The target is a DUF6086 family protein from Streptomyces, or possibly one domain of it: MSCYVTIAGKDVWNPANQVGKIFVGQVELVSRILGVESGVEPIIEDECHIDAEKFSAFTSSLSSTVRRTNNFAFRELLQGVLEVCAVLVSRAGSTVSPPVDVPDGLARAMPGFE

The starting antibody Fv, numbered sequentially along each chain, is: VH: EVQLVQSGPELKKPGASVKVSCKASGYTFTQYYMNWVRQAPGQGLEWMGWISTRSGKPTYADDFKGRFVFSLDTSVSTAYLQISSLKAEDTAVYYCERGIVEPNWGQGTLVTVSS VL: DIQVTQSPSSLSASVGDRVTITCITSTDDNIFVNWYQQKPGKVPKLLISGASSREPGVPSRFSGSGSGTDFTLTISSLQPEDVATYYCLQRSVDTSTFGQGTKVEIK

Folding the sequences together gives this model.
Amino acid sequence: MSCYVTIAGKDVWNPANQVGKIFVGQVELVSRILGVESGVEPIIEDECHIDAEKFSAFTSSLSSTVRRTNNFAFRELLQGVLEVCAVLVSRAGSTVSPPVDVPDGLARAMPGFE
Amino acid sequence: EVQLVQSGPELKKPGASVKVSCKASGYTFTQYYMNWVRQAPGQGLEWMGWISTRSGKPTYADDFKGRFVFSLDTSVSTAYLQISSLKAEDTAVYYCERGIVEPNWGQGTLVTVSS
Amino acid sequence: DIQVTQSPSSLSASVGDRVTITCITSTDDNIFVNWYQQKPGKVPKLLISGASSREPGVPSRFSGSGSGTDFTLTISSLQPEDVATYYCLQRSVDTSTFGQGTKVEIK
């Protein structure tokens, strides 16, 4: 069973349902830590809609925080969610500042629709 | 440009209520949580809590659970702090502050409670 | 309850002196620690984020360090315009806590 993740009406990621739930949960917690709304809506009927403007700002705030934090464990825990967010921002035609070095294989492991 | 413009100074008697406003401009209001910070005369900064501008759900620091209420009117991009049953010790400058990473501060609102 | 204790509460130093302000947190699970400067009659200004990252436009004489429960703001060569009260802020999930502040004056 898969979830359909869309940004501005564009299908950008088709994770397994449990992976999608982990993603949404991580983003919600990070949003509370940063005080920045993610734009990621709840999964409803296997669909997850993301507000492009909010998500781009959120991902950039997360990138800045991960780069700046003095807490090594916090950085390591959040690096993965940051990289996933960066792939999605890129697929939506936007950029993240400061930039995120995404592992070469990650986008391939995140199947999307065309 | 990001601006947070707060309502003007208030002079109140003990037992009254006050509502401080913080009007945001230059960004999407529902993008960032709004913080409230208190500074009594000659004293330090105190984080009072914050409110999600998307959901309207507040979180209060322990010392501010009770007479202090955060609220929003998203149609006019405005956050509010209401203080009921005012006491002399509530005399302070109250700041709104957008977010924690890259914060923007309002100019502050002096609330004076005097018998 | 998280407590954040700054020391000293105030200090007086000469122009050019090295100034050190310490922030001790009651827990070591801080998400991040920030430093703010508040000049007399002004709103607070963020100087250092994440214990050590200088904000854009902040002079290089300001530096931050620390981890766990002990955090330090250093002014390597105090200038007249650095007269202010300095606050650390500890961030946890859903909450923040300011230290009580350190007032810095010129002798």

All structures and effects described here are computed predictions, and none has been confirmed by experiment.

The first variant combines H:Q31N and H:Y32G in CDR-H1 (H: and L: mark the heavy and light chains, and target residues have no prefix). H:Q31 pairs backbones with E37, hydrogen-bonds to the main chain of E37 and K54, and lies against K54 and A57, while H:Y32 rests on V36. The pair is predicted to be harmful. The antibody shifts, H:N31 settles on V36, and H:G32 makes little contact. Despite new contacts elsewhere, the loop loses hydrogen bonds to G35, E53 and K54, which probably accounts for the cost, though neither mutation can be blamed alone.

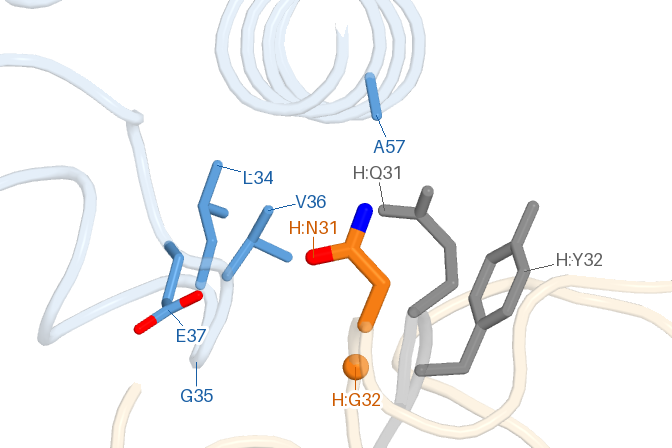
H:Q31N and H:Y32G near target G35, V36 and E37, with the old binder overlaid on the new pose, old side chains in gray, new ones in orange and target residues in blue. Only one of the repeated predictions is pictured each time, with dashes for its possible hydrogen bonds; a bond that most other predictions lack is treated as absent in the text.

With the starting design still the reference, H:Q31L changes only the glutamine that contacts E37, K54 and A57. The predicted effect is harmful. Leucine preserves the backbone pairing and the packing but cannot form side-chain hydrogen bonds, and the bond from H:T30 to K54 also disappears. Filling the space is apparently not enough here.

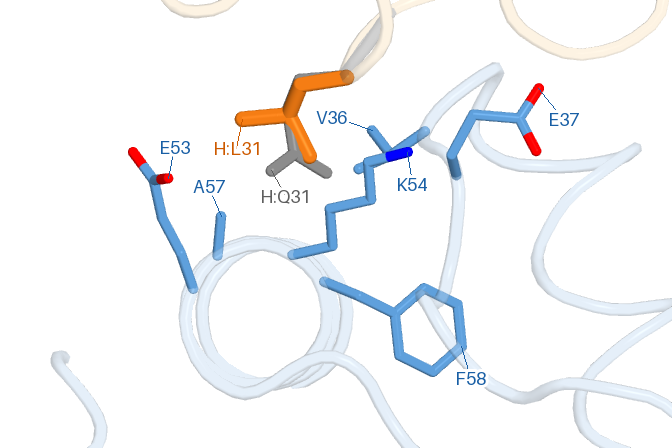
H:Q31L beside target E37, K54 and A57.

The next variant pairs H:T53N with L:I31T. H:T53 only grazes E37, whereas L:I31 leans on F74 and bonds to T69 through its backbone. Together they are predicted to be very harmful. H:N53 has no stable contact, L:T31 keeps both partners, and CDR-H1 loses hydrogen bonds to E53 and K54. A polar threonine may suit F74 poorly, or the heavy-chain mutation may disturb the neighboring loop; this variant cannot separate the two.

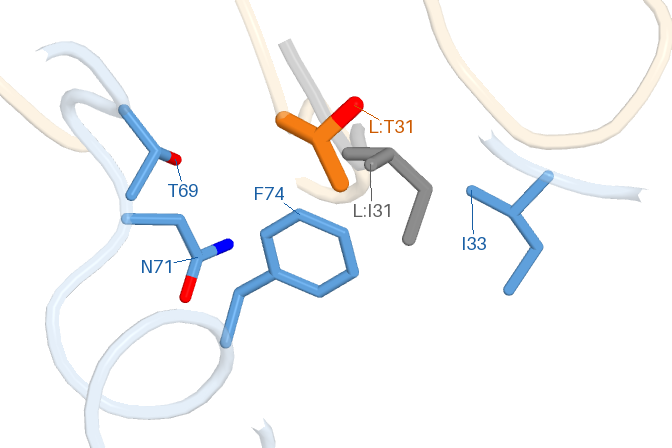
L:I31T with target I33, T69, N71 and F74.

H:Q31D puts a short, acidic side chain in place of the amide that bonds to the main chain of E37 and K54. It is predicted to be harmful. Aspartate keeps the backbone pairing and forms a salt bridge with K54, but it gives up the amide's bonds and sits near the like charge of E53. Those costs seem to outweigh the new ion pair.

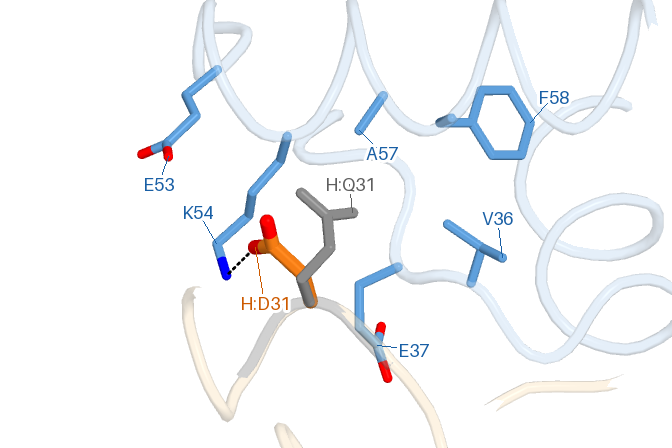
H:Q31D among target E37, E53 and K54.

In CDR-L1, L:F32E replaces a phenylalanine that only brushes N70. This mutation is predicted to be harmful. Glutamate forms a salt bridge with R68, while L:R91 loses its bond to the R32 backbone. The ring may help support the surrounding loops in a way that a charged side chain cannot.

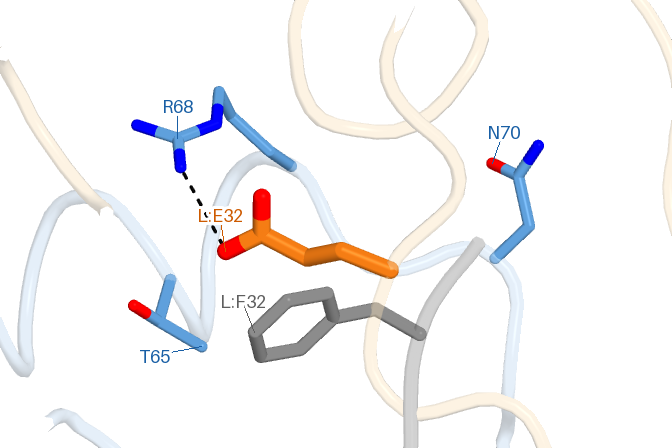
L:F32E near target T65, R68 and N70.

L:N30L alters a residue whose backbone hydrogen-bonds to N71. The change is predicted to be harmless, with no real gain, so the reference stands. The bond survives, as expected of a contact that needs no particular side chain. Elsewhere, H:I100 meets L34 and some contacts with R32 and I33 lapse, with little apparent net effect.

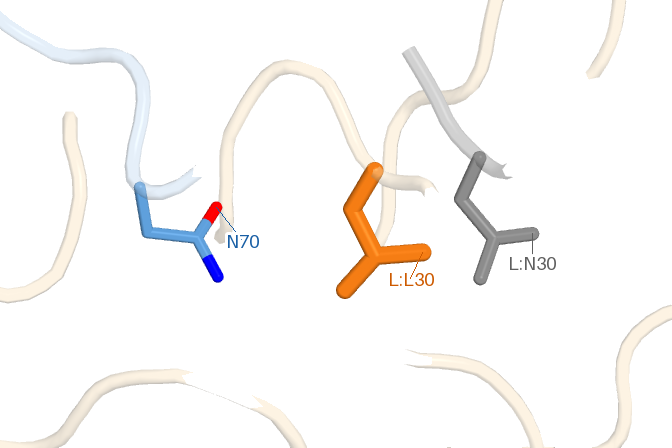
L:N30L next to target N70.

L:I31L exchanges the isoleucine that contacts F74 and T69 for its isomer. It is predicted to be helpful and becomes the reference. Leucine retains both contacts and also reaches I33, while L:V93 and L:D94 gain packing against L29 and R32, respectively, although H:T28 loses its bond to E53. Moving the branch farther from the backbone probably lets the side chain span the hydrophobic surface formed by I33 and F74.

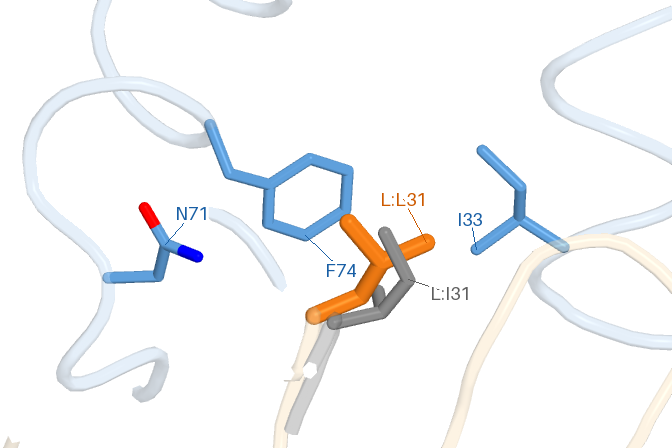
L:I31L with target I33, N71 and F74.

L:L31V then shortens the side chain lying against I33 and F74. The prediction is that this is very harmful. Valine touches the same residues, and the only contact lost is a backbone hydrogen bond from L:G66 to N70, so the contacts do not explain the size of the effect. Leucine's length and shape may simply give a closer fit.

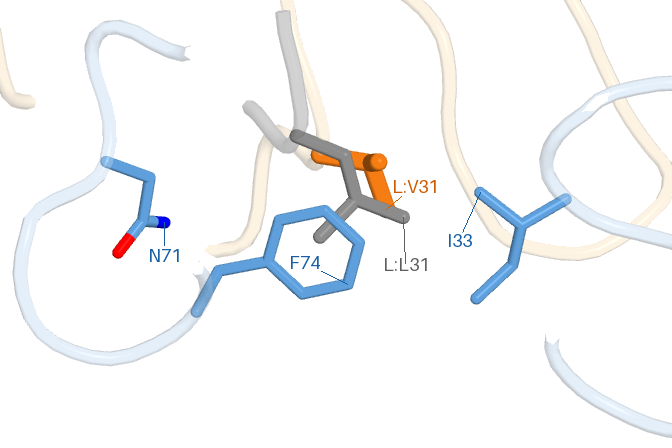
L:L31V with target I33, N71 and F74.

H:Y33F removes the hydroxyl from a tyrosine that pairs backbones with G35 and rests against G35 and E37. The mutation is predicted to be helpful and is carried forward with L:I31L. Phenylalanine holds those contacts and adds S31, R32 and V36. With no hydroxyl to accommodate, the ring can probably settle more fully where the target's helix gives way to a loop.

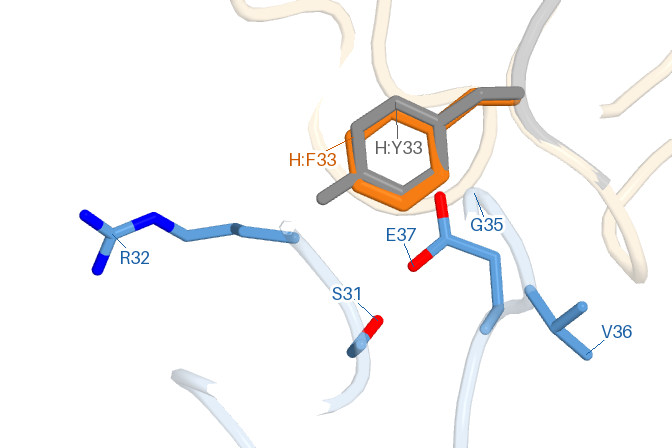
H:Y33F beside target S31, R32, G35, V36 and E37.

H:T28S trims a threonine that now only skims E53 and K54. It is predicted to be neutral and is not kept. Serine makes only faint contact with K54, suggesting that the missing methyl group contributes little.

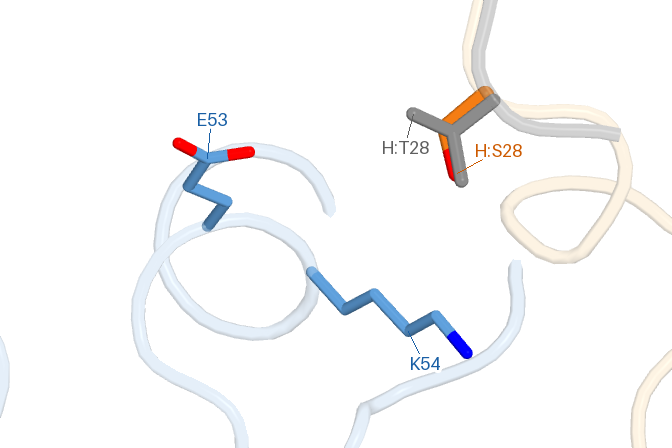
H:T28S near target E53 and K54.

The following variant joins H:R54S to L:G50P. H:R54 engages E37 through a salt bridge, packing and a backbone hydrogen bond, while L:G50 scarcely reaches R68, T69 and N70. The combination is predicted to be helpful, and both mutations enter the reference. H:S54 replaces the salt bridge with a hydrogen bond, and L:P50 presses against R68 and T69. Several light-chain bonds rearrange, and H:E102 gains one to S61. Proline may add surface and stiffen CDR-L2, and serine may satisfy E37 with a less flexible side chain, but their separate contributions are unknown.

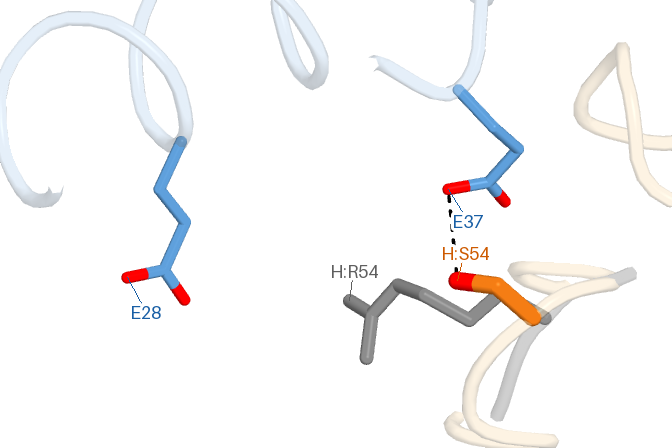
H:R54S with target E28 and E37.

H:F33G deletes the ring that covers S31, R32, G35, V36 and E37. This is predicted to be very harmful. Glycine retains only the backbone pairing with G35, and H:W50, H:S54 and L:D94 also lose contacts. The ring therefore appears both to bind the target and to hold its neighbors in place.

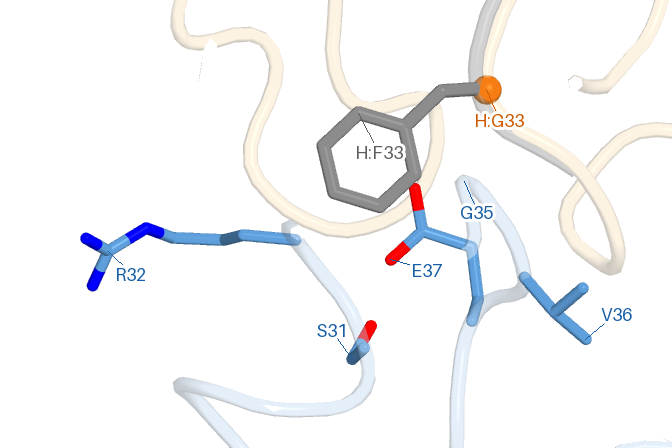
H:F33G beside target S31, R32, G35, V36 and E37.

L:S53Y enlarges a serine that lies against R68 and hydrogen-bonds to it through both backbone and side chain. The variant is predicted to be harmless but no better, and it is set aside. Tyrosine still contacts R68, but those bonds vanish, as do the backbone bonds from L:S49 and L:R54. The larger ring and a restored bond from L:N30 to N71 may compensate.

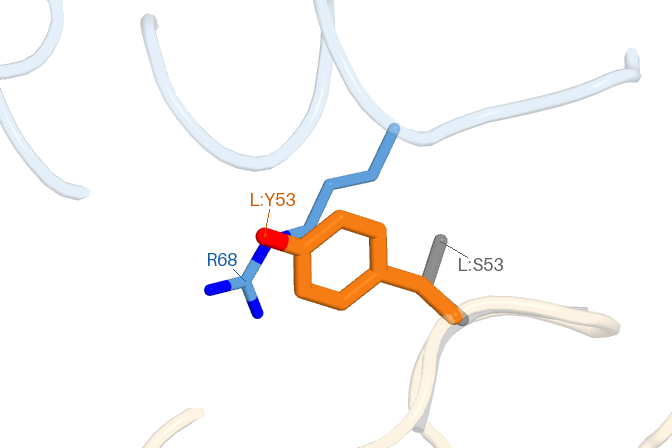
L:S53Y next to target R68.

L:F32S removes a ring that, in the current reference, rests on F74. A harmful effect is predicted. Serine finds no lasting partner, and the contacts of H:I100 with L34, H:E102 with S61 and L:L31 with N71 are lost. Taken with L:F32E, this suggests that the phenylalanine braces the interface beyond what it touches directly.

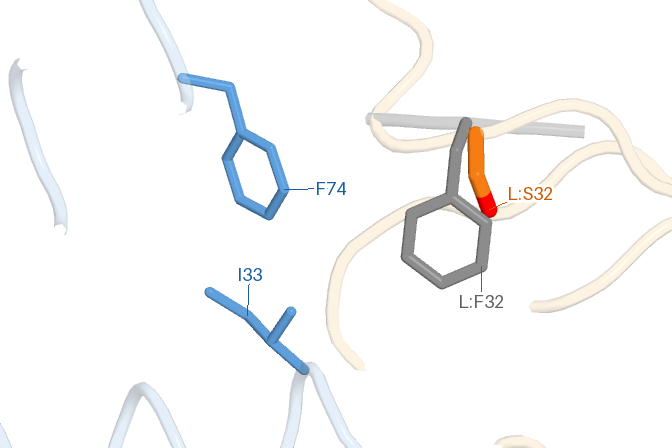
L:F32S near target I33 and F74.

H:F33E and L:P50K introduce charges in place of the ring over S31, R32 and G35 to E37 and the proline against R68 and T69. The two together are predicted to be very harmful. No reliable binding arrangement emerges, so new contacts cannot be described. Burying charge at either packed site could be costly, but the damage cannot be assigned to one mutation.

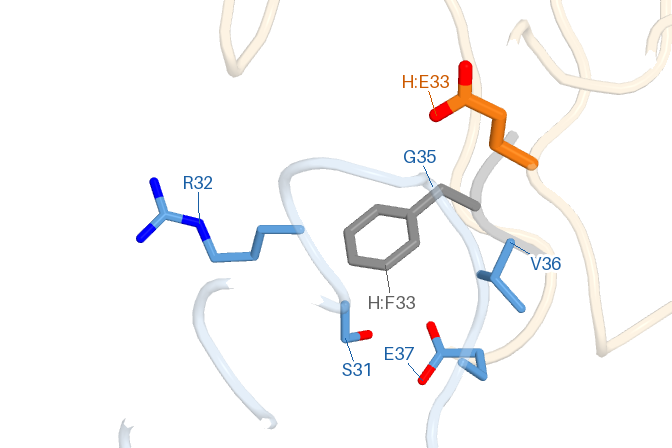
H:F33E with target S31, R32, G35, V36 and E37.

H:T28D places an acid where threonine makes glancing contact with E53 and K54. It is predicted to make no real difference, and the reference is unchanged. Aspartate remains at the fringe of K54 without forming a salt bridge, which, as with serine, points to a peripheral position.

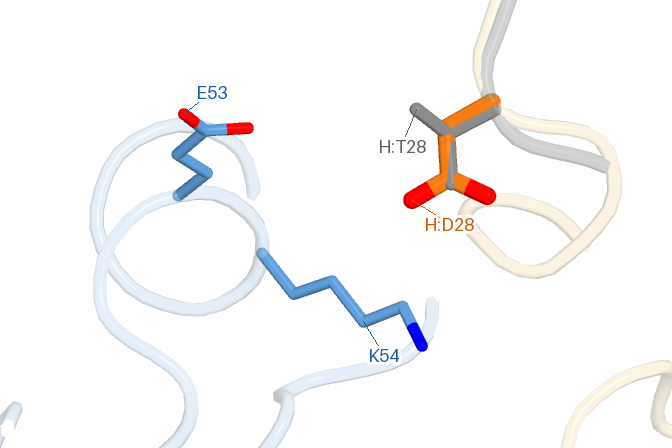
H:T28D near target E53 and K54.

H:T30Q lengthens a residue that hydrogen-bonds to K54. The mutation is predicted to be harmless, though it offers no advantage and is not adopted. Glutamine only brushes E37 and K54, and both the original bond and that from H:E102 to S61 are lost. Neither seems essential.

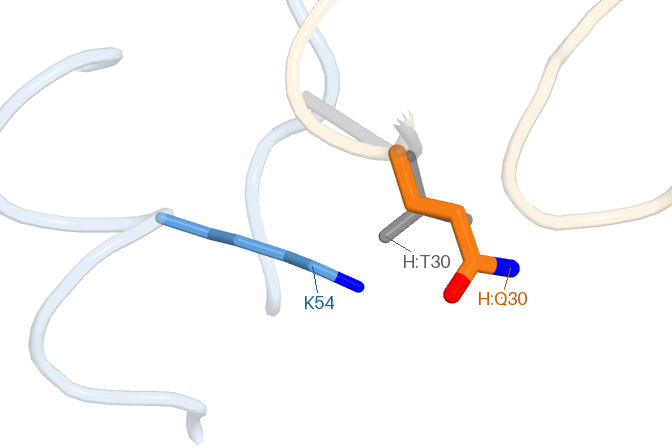
H:T30Q next to target K54.

The best design carries H:Y33F, H:R54S, L:I31L and L:G50P, and is predicted to be a large improvement on the start, with a confidently modelled interface: VH: EVQLVQSGPELKKPGASVKVSCKASGYTFTQYFMNWVRQAPGQGLEWMGWISTSSGKPTYADDFKGRFVFSLDTSVSTAYLQISSLKAEDTAVYYCERGIVEPNWGQGTLVTVSS VL: DIQVTQSPSSLSASVGDRVTITCITSTDDNLFVNWYQQKPGKVPKLLISPASSREPGVPSRFSGSGSGTDFTLTISSLQPEDVATYYCLQRSVDTSTFGQGTKVEIK

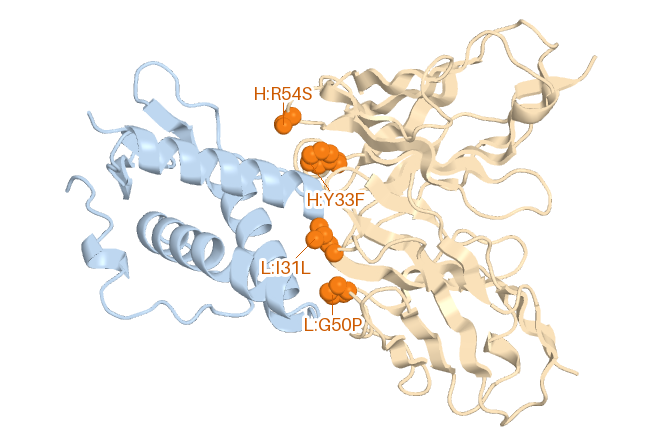
The final complex, with the target in pale blue, the binder in pale orange and the side chains that differ from the start as orange spheres.

Against this target, the predictions favor closely fitted nonpolar side chains supported by well-placed hydrogen bonds. On the heavy chain, they favor phenylalanine at H:33 to cover S31, R32 and the G35 to E37 loop, and glutamine at H:31, whose long, neutral amide reaches the main chain of E37 and K54. On the light chain, they favor leucine at L:31 to span I33 and F74, with phenylalanine beside it at L:32. Serine at H:54, facing E37, and proline at L:50, against R68 and T69, are supported as a pair. The salt bridges from L:E55 to R68 and from L:D94 to R32 appear in both the starting and final models, although no variant tests them.

The predictions disfavor shrinking H:F33, L:L31 or L:F32 and replacing the amide of H:Q31. Acids at H:31 and L:32 are also disfavored, even though each forms a new salt bridge. Positions H:28, H:30, L:30 and L:53 tolerate the mutations tried, without predicted benefit.